Mutations in a minibinder against a DUF4259 domain-containing protein

The target is a DUF4259 domain-containing protein, with the sequence: MGAWGVDTFDNDTACDWAASLEDYEDLSLVTSALQTAIDESEDYLNADVASAALAACEVIARLHGRFGARNSYTESVDEWVRAHPLVPDDSIVALALEAIDAVLGKHSELRQLWEEGDGNAAAWKQSVESLRRRVSG

The starting binder has the sequence: SRAFRRFRRLFGEKATPEAAEFLLRFVVFWQKEGSSEEELAEAFARQVRRNYGDGATDAQLQRLLRLFKEEAAQ

Structure prediction before any mutation:
Amino acid sequence: MGAWGVDTFDNDTACDWAASLEDYEDLSLVTSALQTAIDESEDYLNADVASAALAACEVIARLHGRFGARNSYTESVDEWVRAHPLVPDDSIVALALEAIDAVLGKHSELRQLWEEGDGNAAAWKQSVESLRRRVSG
Amino acid sequence: SRAFRRFRRLFGEKATPEAAEFLLRFVVFWQKEGSSEEELAEAFARQVRRNYGDGATDAQLQRLLRLFKEEAAQ
Repeated sequence: MGAWGVDTFDNDTACDWAASLEDYEDLSLVTSALQTAIDESEDYLNADVASAALAACEVIARLHGRFGARNSYTESVDEWVRAHPLVPDDSIVALALEAIDAVLGKHSELRQLWEEGDGNAAAWKQSVESLRRRVSG
Repeated sequence: SRAFRRFRRLFGEKATPEAAEFLLRFVVFWQKEGSSEEELAEAFARQVRRNYGDGATDAQLQRLLRLFKEEAAQ
């Protein structure tokens, strides 16, 4: 089933990705998730890759001090950001913004699933647009 | 499934159950977007060649796509 809310960490994929981040001290997993989503967006950006890319964007936004929702599902990423006060450079920010365009774009399975669902597509899109603003800072 | 068995015959050990699930979701996604049959066939061929190599002819890929479309229709 997957998502229990419209926010980035309201699904198992994002939470599993955040758990994987705990094994890293740098932004390599973040960059990898963003680049993978961009590459797949040529023909078919599957929903799991898109969800991980949004989680990667949240790391960037939270490193800038611009937190979205804070709850039990964001605890591991919020602690990681606190422990690793890295400064994302302009190139990774640009990559994140491109990944968000991909997630909202025509080849995105995640977008298709939300648009197909029971009326929460607008709220989800607003959550993603909020994340875009928090990334761009 | 028939799609998976044909996929495995064409690509051997690269044709994992996970890869087959990916291709099924790919086909479902493209069909829901209202793409033409030609657009789907071109996208499917690009995807398969990118991920599994050039080991299949266009005719073999069209047959494989048809089997995934049949499975998606269930």

All structures and binding outcomes described here are computed predictions, and none has been measured in a laboratory.

Does mutating the binder's arginine 25 to isoleucine strengthen or weaken the complex with the target? It is predicted to weaken it. In the starting design, Arg25 sits on helix 2 and forms salt bridges with the target's Asp48 and Glu109. Isoleucine is short, branched and uncharged, so it can pair with neither carboxylate. The mutant cannot be placed reliably on the target, and losing those charge pairs is a likely reason. Arg25 stays.

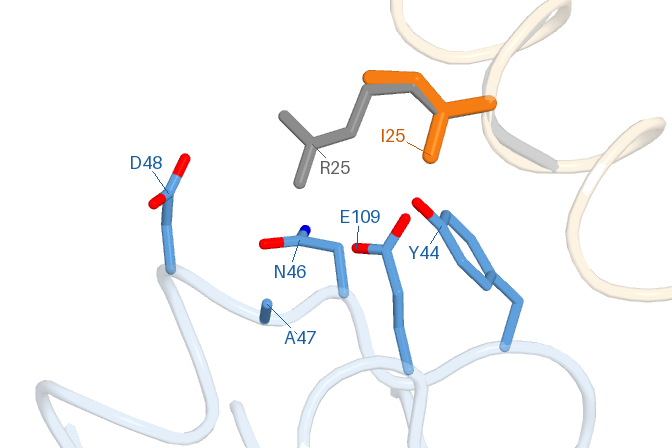
Arginine 25 to isoleucine, overlaid on the earlier pose, with the old side chain in gray, the new one in orange and the target's Tyr44, Asn46, Ala47, Asp48 and Glu109 in blue. Each close-up shows one of several predicted models, with close polar atoms joined by dashes; the discussion ignores those that don't recur across predictions.

Can you tell me whether changing the binder's arginine 50 to lysine improves or worsens binding? Neither; the prediction is about level with the starting design. Arg50, on helix 3, makes salt bridges with the target's Glu42 and Asp43, whereas lysine only brushes the target's Asp39. Those particular bridges seem dispensable, at least while the position stays positive. The mutation is not kept.

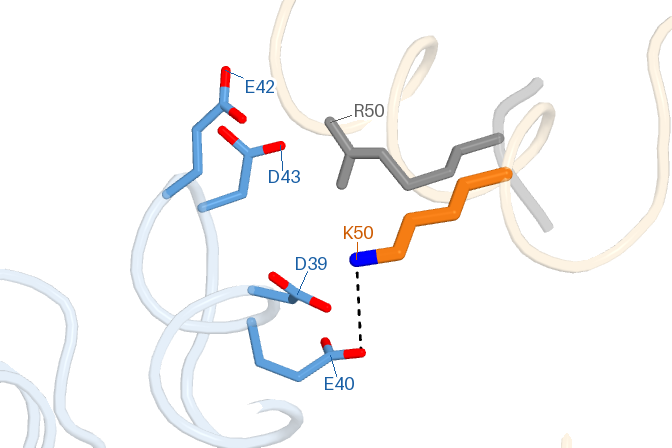
Arginine 50 to lysine, with the target's Asp39, Glu40, Glu42 and Asp43.

Is mutating the binder's arginine 46 to methionine bad news for binding? Yes, predicted binding suffers relative to the starting design. Arg46, also on helix 3, forms a salt bridge with the target's Asp43. Methionine offers a long, flexible side chain but no charge, and the mutant has no dependable bound position. This suggests that the charge at position 46 matters, even with the binder's Arg50 available to the same aspartate. Arg46 is retained.

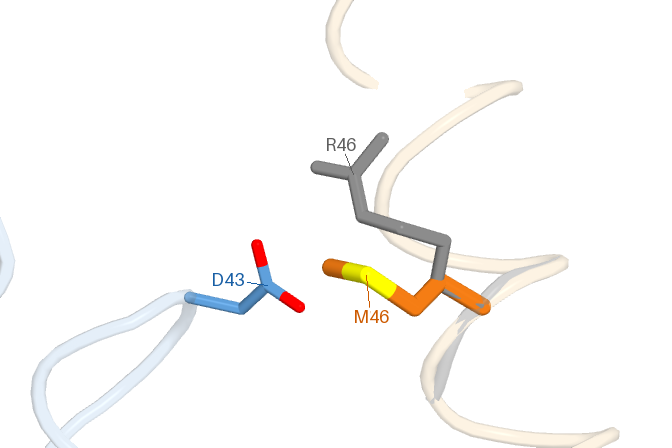
Arginine 46 to methionine, overlaid on the earlier pose beside the target's Asp43.

Does changing the binder's glutamate 33 to arginine strengthen or weaken the complex? It does neither in the prediction. Glu33, on helix 2, has a salt bridge to the target's Arg111 and a hydrogen bond to its Gln112. Arginine gives these up and instead hydrogen bonds to the backbone of the target's Lys106. That new partner may be why reversing the charge costs so little. The starting design remains the best design so far.

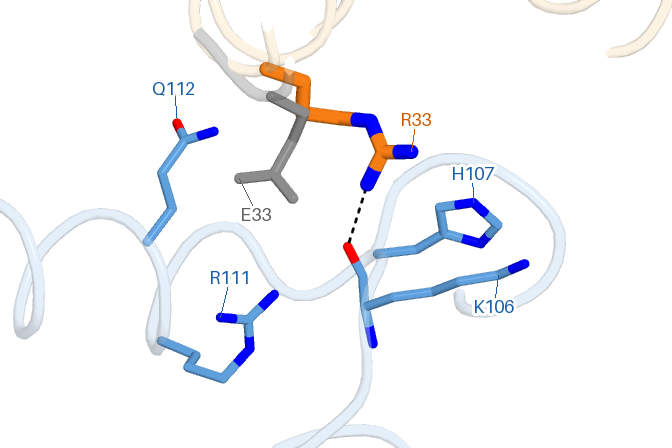
Glutamate 33 to arginine, with the target's Lys106, His107, Arg111 and Gln112.

Can you tell me whether mutating the binder's phenylalanine 26 to arginine improves or worsens binding? It is computed to worsen it. Phe26, on helix 2, rests against Tyr44 in a loop of the target. With arginine there, the binder's placement becomes uncertain. A long, charged side chain is probably a poor match for a spot where nonpolar surfaces meet, and the mutant is set aside.

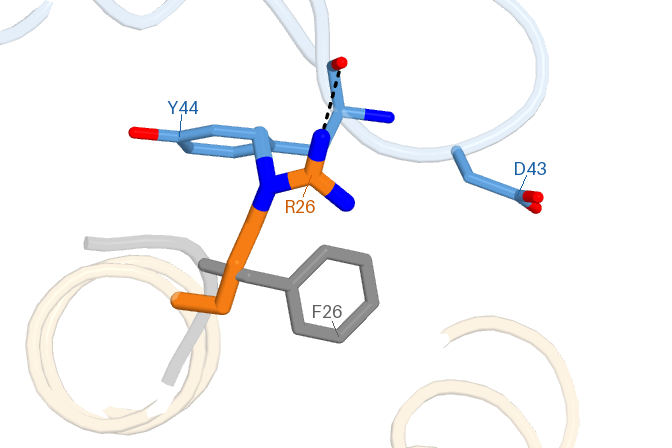
Phenylalanine 26 to arginine, with the target's Asp43 and Tyr44.

Is changing the binder's glutamate 33 to tyrosine bad news for binding? Yes, modelled binding falls below that of the starting design. Tyrosine lacks the charge that pairs Glu33 with the target's Arg111, and no trustworthy complex emerges. Losing that bridge is unlikely to be the whole explanation, since arginine loses it too and is tolerated. Perhaps a rigid ring cannot reach another polar partner as a flexible chain can. Glu33 stays.

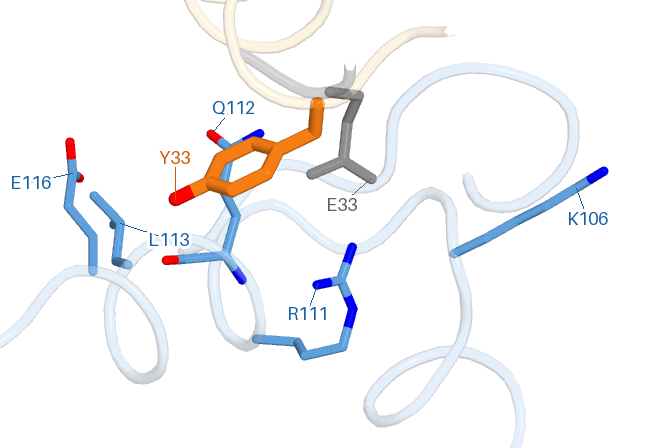
Glutamate 33 to tyrosine, overlaid on the earlier pose with the target's Lys106, Arg111, Gln112, Leu113 and Glu116.

Does mutating the binder's phenylalanine 22 to isoleucine strengthen or weaken the complex? It strengthens the predicted complex. Phe22, on helix 2, lies against the target's Tyr44, while the smaller isoleucine only grazes that tyrosine and the target's Asn46. Lighter contact does not itself explain the gain, though removing a bulky ring may let the helix sit more comfortably. Ile22 is carried forward in the new best design so far.

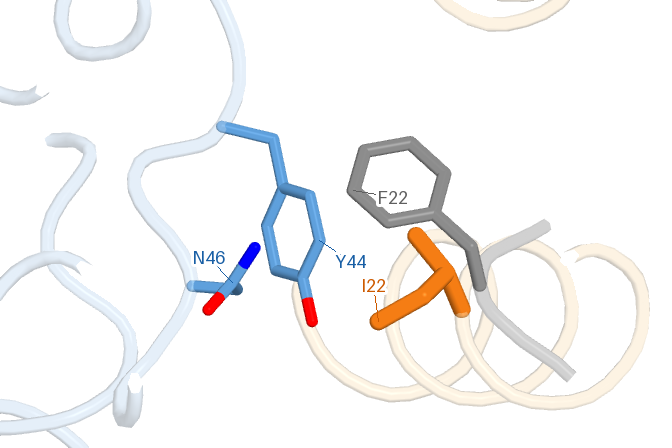
Phenylalanine 22 to isoleucine, with the target's Tyr44 and Asn46.

Can you tell me whether changing the binder's phenylalanine 26 to alanine improves or worsens binding? It improves predicted binding over the Ile22 design. Alanine still sits against the target's Tyr44, using just a methyl group. Elsewhere, the binder's Trp30 gains contact with that tyrosine, and its Arg46 now presses against the target's Asp43. A small nonpolar residue apparently leaves room for its neighbours to close in, which the arginine tried here would not. Ala26 joins Ile22 in the best design so far.

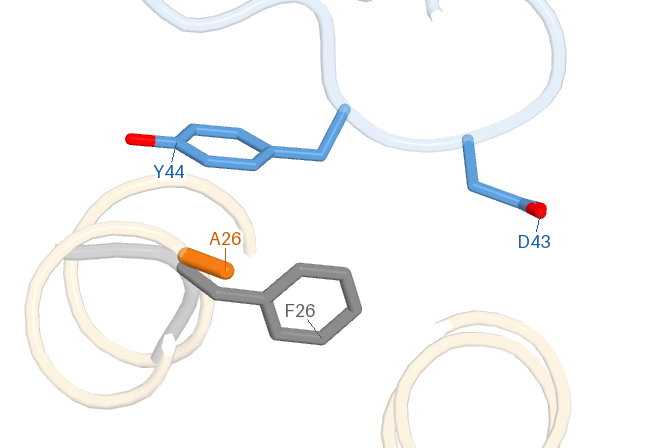
Phenylalanine 26 to alanine, with the target's Asp43 and Tyr44.

Is mutating the binder's isoleucine 22 to aspartate bad news for binding? Yes, in this design predicted binding suffers badly. Ile22 makes only glancing contact with the target's Tyr44, yet the mutant has no convincing bound arrangement. So light a contact hardly accounts for so large a drop. An added negative charge near an acidic target surface may contribute, as may aspartate's low preference for helices. Ile22 is kept.

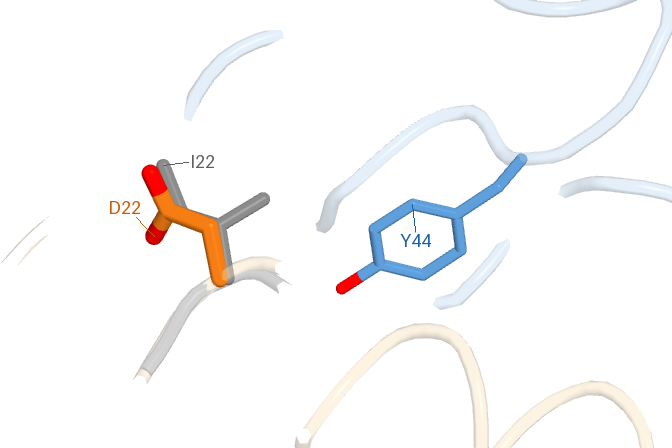
Isoleucine 22 to aspartate, overlaid on the earlier pose beside the target's Tyr44.

Does changing the binder's alanine 26 to asparagine strengthen or weaken the complex? It is predicted to weaken it greatly. Ala26 fits against the target's Tyr44, and with asparagine the binder can no longer be positioned with any certainty. A polar amide is probably costly to bury against that ring. Both nonpolar residues seen here support a defined complex, whereas arginine and asparagine do not. Ala26 stays.

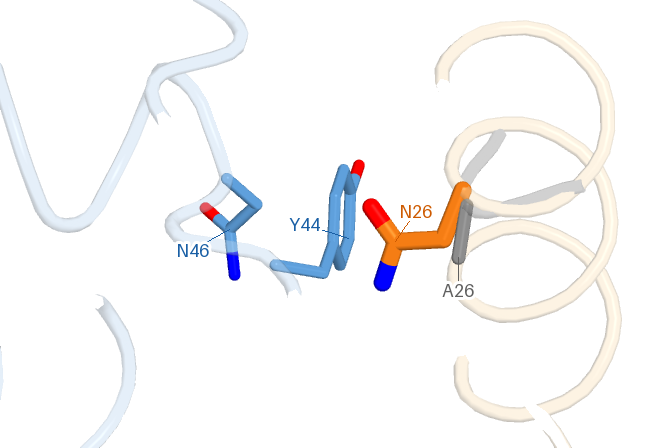
Alanine 26 to asparagine, overlaid on the earlier pose with the target's Tyr44 and Asn46.

Can you tell me whether mutating the binder's phenylalanine 29 to glycine improves or worsens binding? It worsens computed binding by a wide margin. Phe29, on helix 2, nestles among the target's Tyr44, His107, Ser108, Glu109 and Gln112, with a backbone hydrogen bond to that glutamine. It thus ties together two separate stretches of the target. Glycine removes the whole side chain and may also loosen the helix, either of which could explain why no clear binding mode remains. The mutation is dropped.

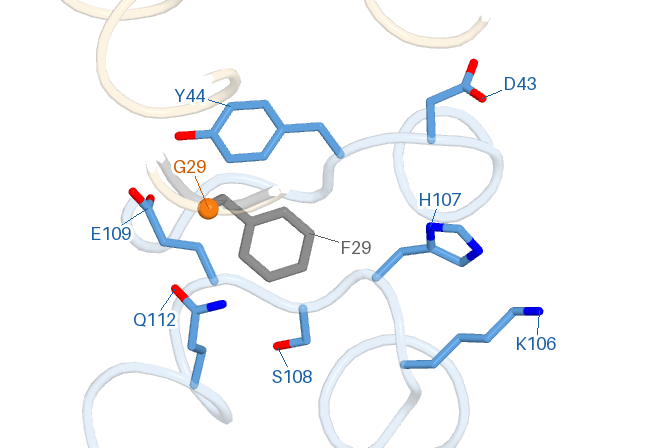
Phenylalanine 29 to glycine, overlaid on the earlier pose with target residues including Tyr44, His107, Ser108, Glu109 and Gln112.

Is changing the binder's phenylalanine 29 to isoleucine bad news for binding? Yes, binding is expected to suffer heavily. Isoleucine keeps the position hydrophobic, but the docking is again unreliable. A shorter, branched side chain presumably cannot span the space between the target's Tyr44 and Gln112 as the flat ring does. Hydrophobicity alone seems insufficient, and Phe29 stays.

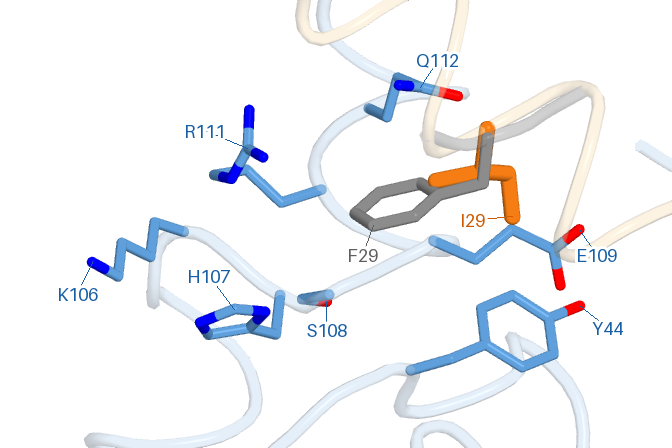
Phenylalanine 29 to isoleucine, overlaid on the earlier pose with target residues including Tyr44, His107, Ser108, Glu109 and Gln112.

Does mutating the binder's asparagine 51 to lysine strengthen or weaken the complex? It strengthens the modelled complex. Asn51, on helix 3, has no lasting contact with the target, while the longer, positive lysine forms a salt bridge with the target's Glu40. Meanwhile the binder's Arg50 loses its bridges to the target's Glu42 and Asp43. The trade appears worthwhile, which fits the earlier sign that those bridges are dispensable. Lys51 is carried forward with Ile22 and Ala26.

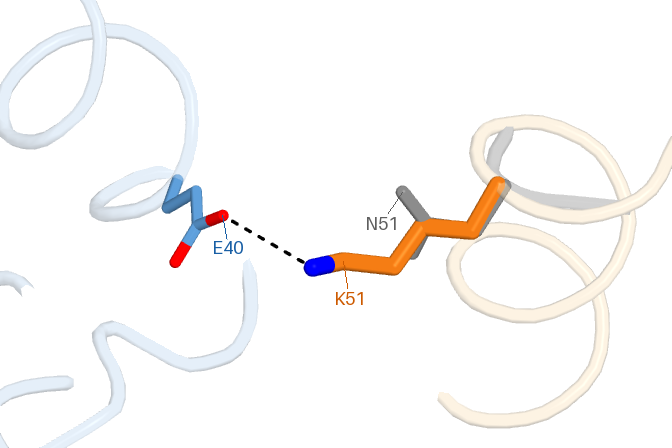
Asparagine 51 to lysine, with the target's Glu40.

Can you tell me whether changing the binder's arginine 63 to glutamate improves or worsens binding? It is predicted to improve it. Position 63 lies on helix 4, and neither side chain keeps in touch with the target, so the contacts do not explain the result. An effect on the binder's own fold is possible. Glu63 is added to the best design so far.

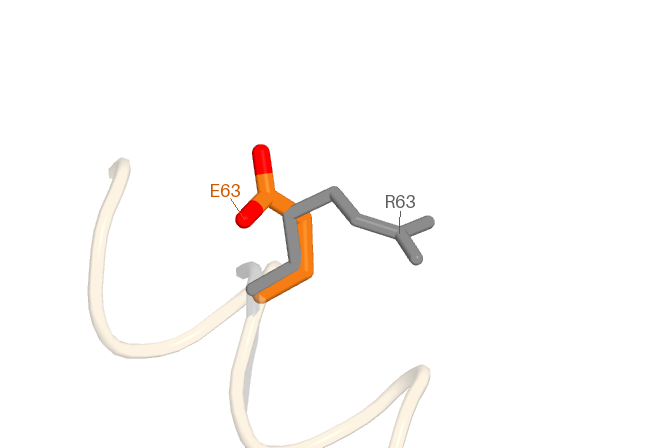
Arginine 63 to glutamate, with no target residue close enough to be drawn.

With Lys51 and Glu63 now in the binder, is mutating its isoleucine 22 to aspartate bad news for binding? No, the predicted effect is about neutral. Ile22 skims the target's Tyr44 and Asn46, whereas aspartate makes a hydrogen bond to that asparagine. The same mutation is very costly in the earlier design, so its effect depends on the rest of the binder. Perhaps the improved design holds its position well enough for aspartate to find a partner, though neither intervening mutation can be credited alone. Ile22 stays.

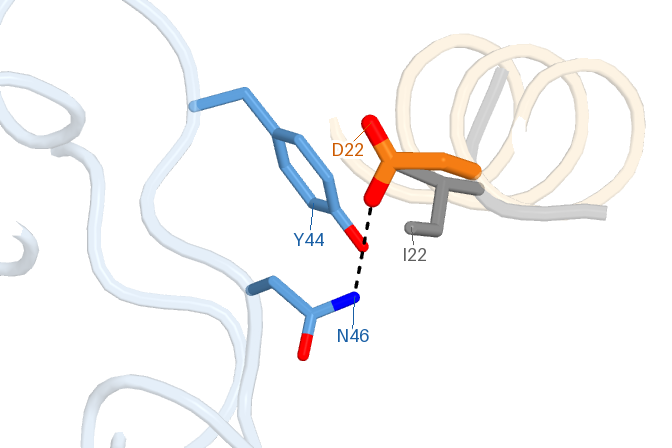
Isoleucine 22 to aspartate, with the target's Tyr44 and Asn46.

Does changing the binder's valine 48 to threonine strengthen or weaken the complex? It does neither, by the prediction. Val48, on helix 3, has no persistent contact with the target, and nor does threonine. The two side chains are similar in shape, which may be why exchanging a methyl for a hydroxyl matters little. Val48 is retained.

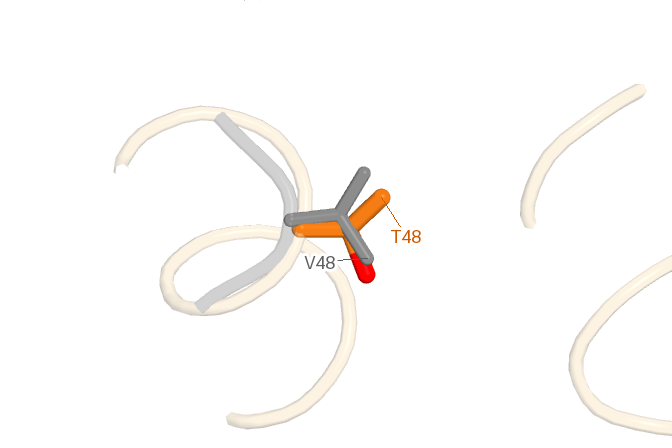
Valine 48 to threonine, with no target residue close enough to be drawn.

Which design comes out best overall? It is the one combining phenylalanine 22 to isoleucine, phenylalanine 26 to alanine, asparagine 51 to lysine and arginine 63 to glutamate. Its predicted binding is far better than that of the starting design, and its interface is modelled with confidence.

Its sequence is: SRAFRRFRRLFGEKATPEAAEILLRAVVFWQKEGSSEEELAEAFARQVRRKYGDGATDAQLQELLRLFKEEAAQ

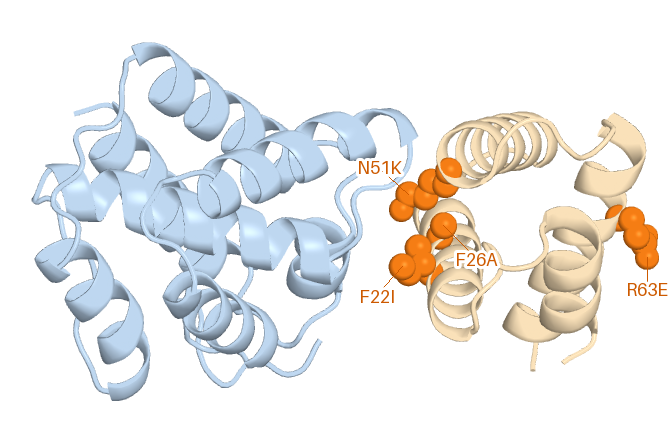
The whole final complex, with the target in pale blue, the binder in pale orange and the side chains that differ from the start as orange spheres.

What does this target want from a binder? The predictions favor a closely fitted nonpolar patch on helix 2, facing the target's Tyr44. At its centre is the aromatic ring of the binder's Phe29, which neither glycine nor isoleucine replaces. Nearby, less bulk does better, with alanine at binder position 26 and isoleucine at 22 each preferred to phenylalanine. The binder's Trp30 lies against the target's Asp43 and Tyr44 and hydrogen bonds to the aspartate's backbone, while the binder's Lys32 meets the target's Gln112 and pairs with its Glu116, though no mutant tests either position.

Around that patch, the predictions favor long, positive side chains facing the target's acids: binder Arg25 for target Asp48 and Glu109, binder Arg46 for target Asp43, and binder Lys51 for target Glu40. The binder's Arg50 bridges to the target's Asp43 again in the final design, but lysine does about as well when tried in the starting one. Binder position 33 suits a flexible, charged residue of either sign, and glutamate is preferred to arginine at 63 for reasons the interface does not reveal. In the binder, the predictions argue against hydrophobic replacements for Arg25 or Arg46, polar or charged residues at 26, loss of the ring at 29 and tyrosine at 33. Aspartate at 22 is a risk, tolerated in one design and very costly in another.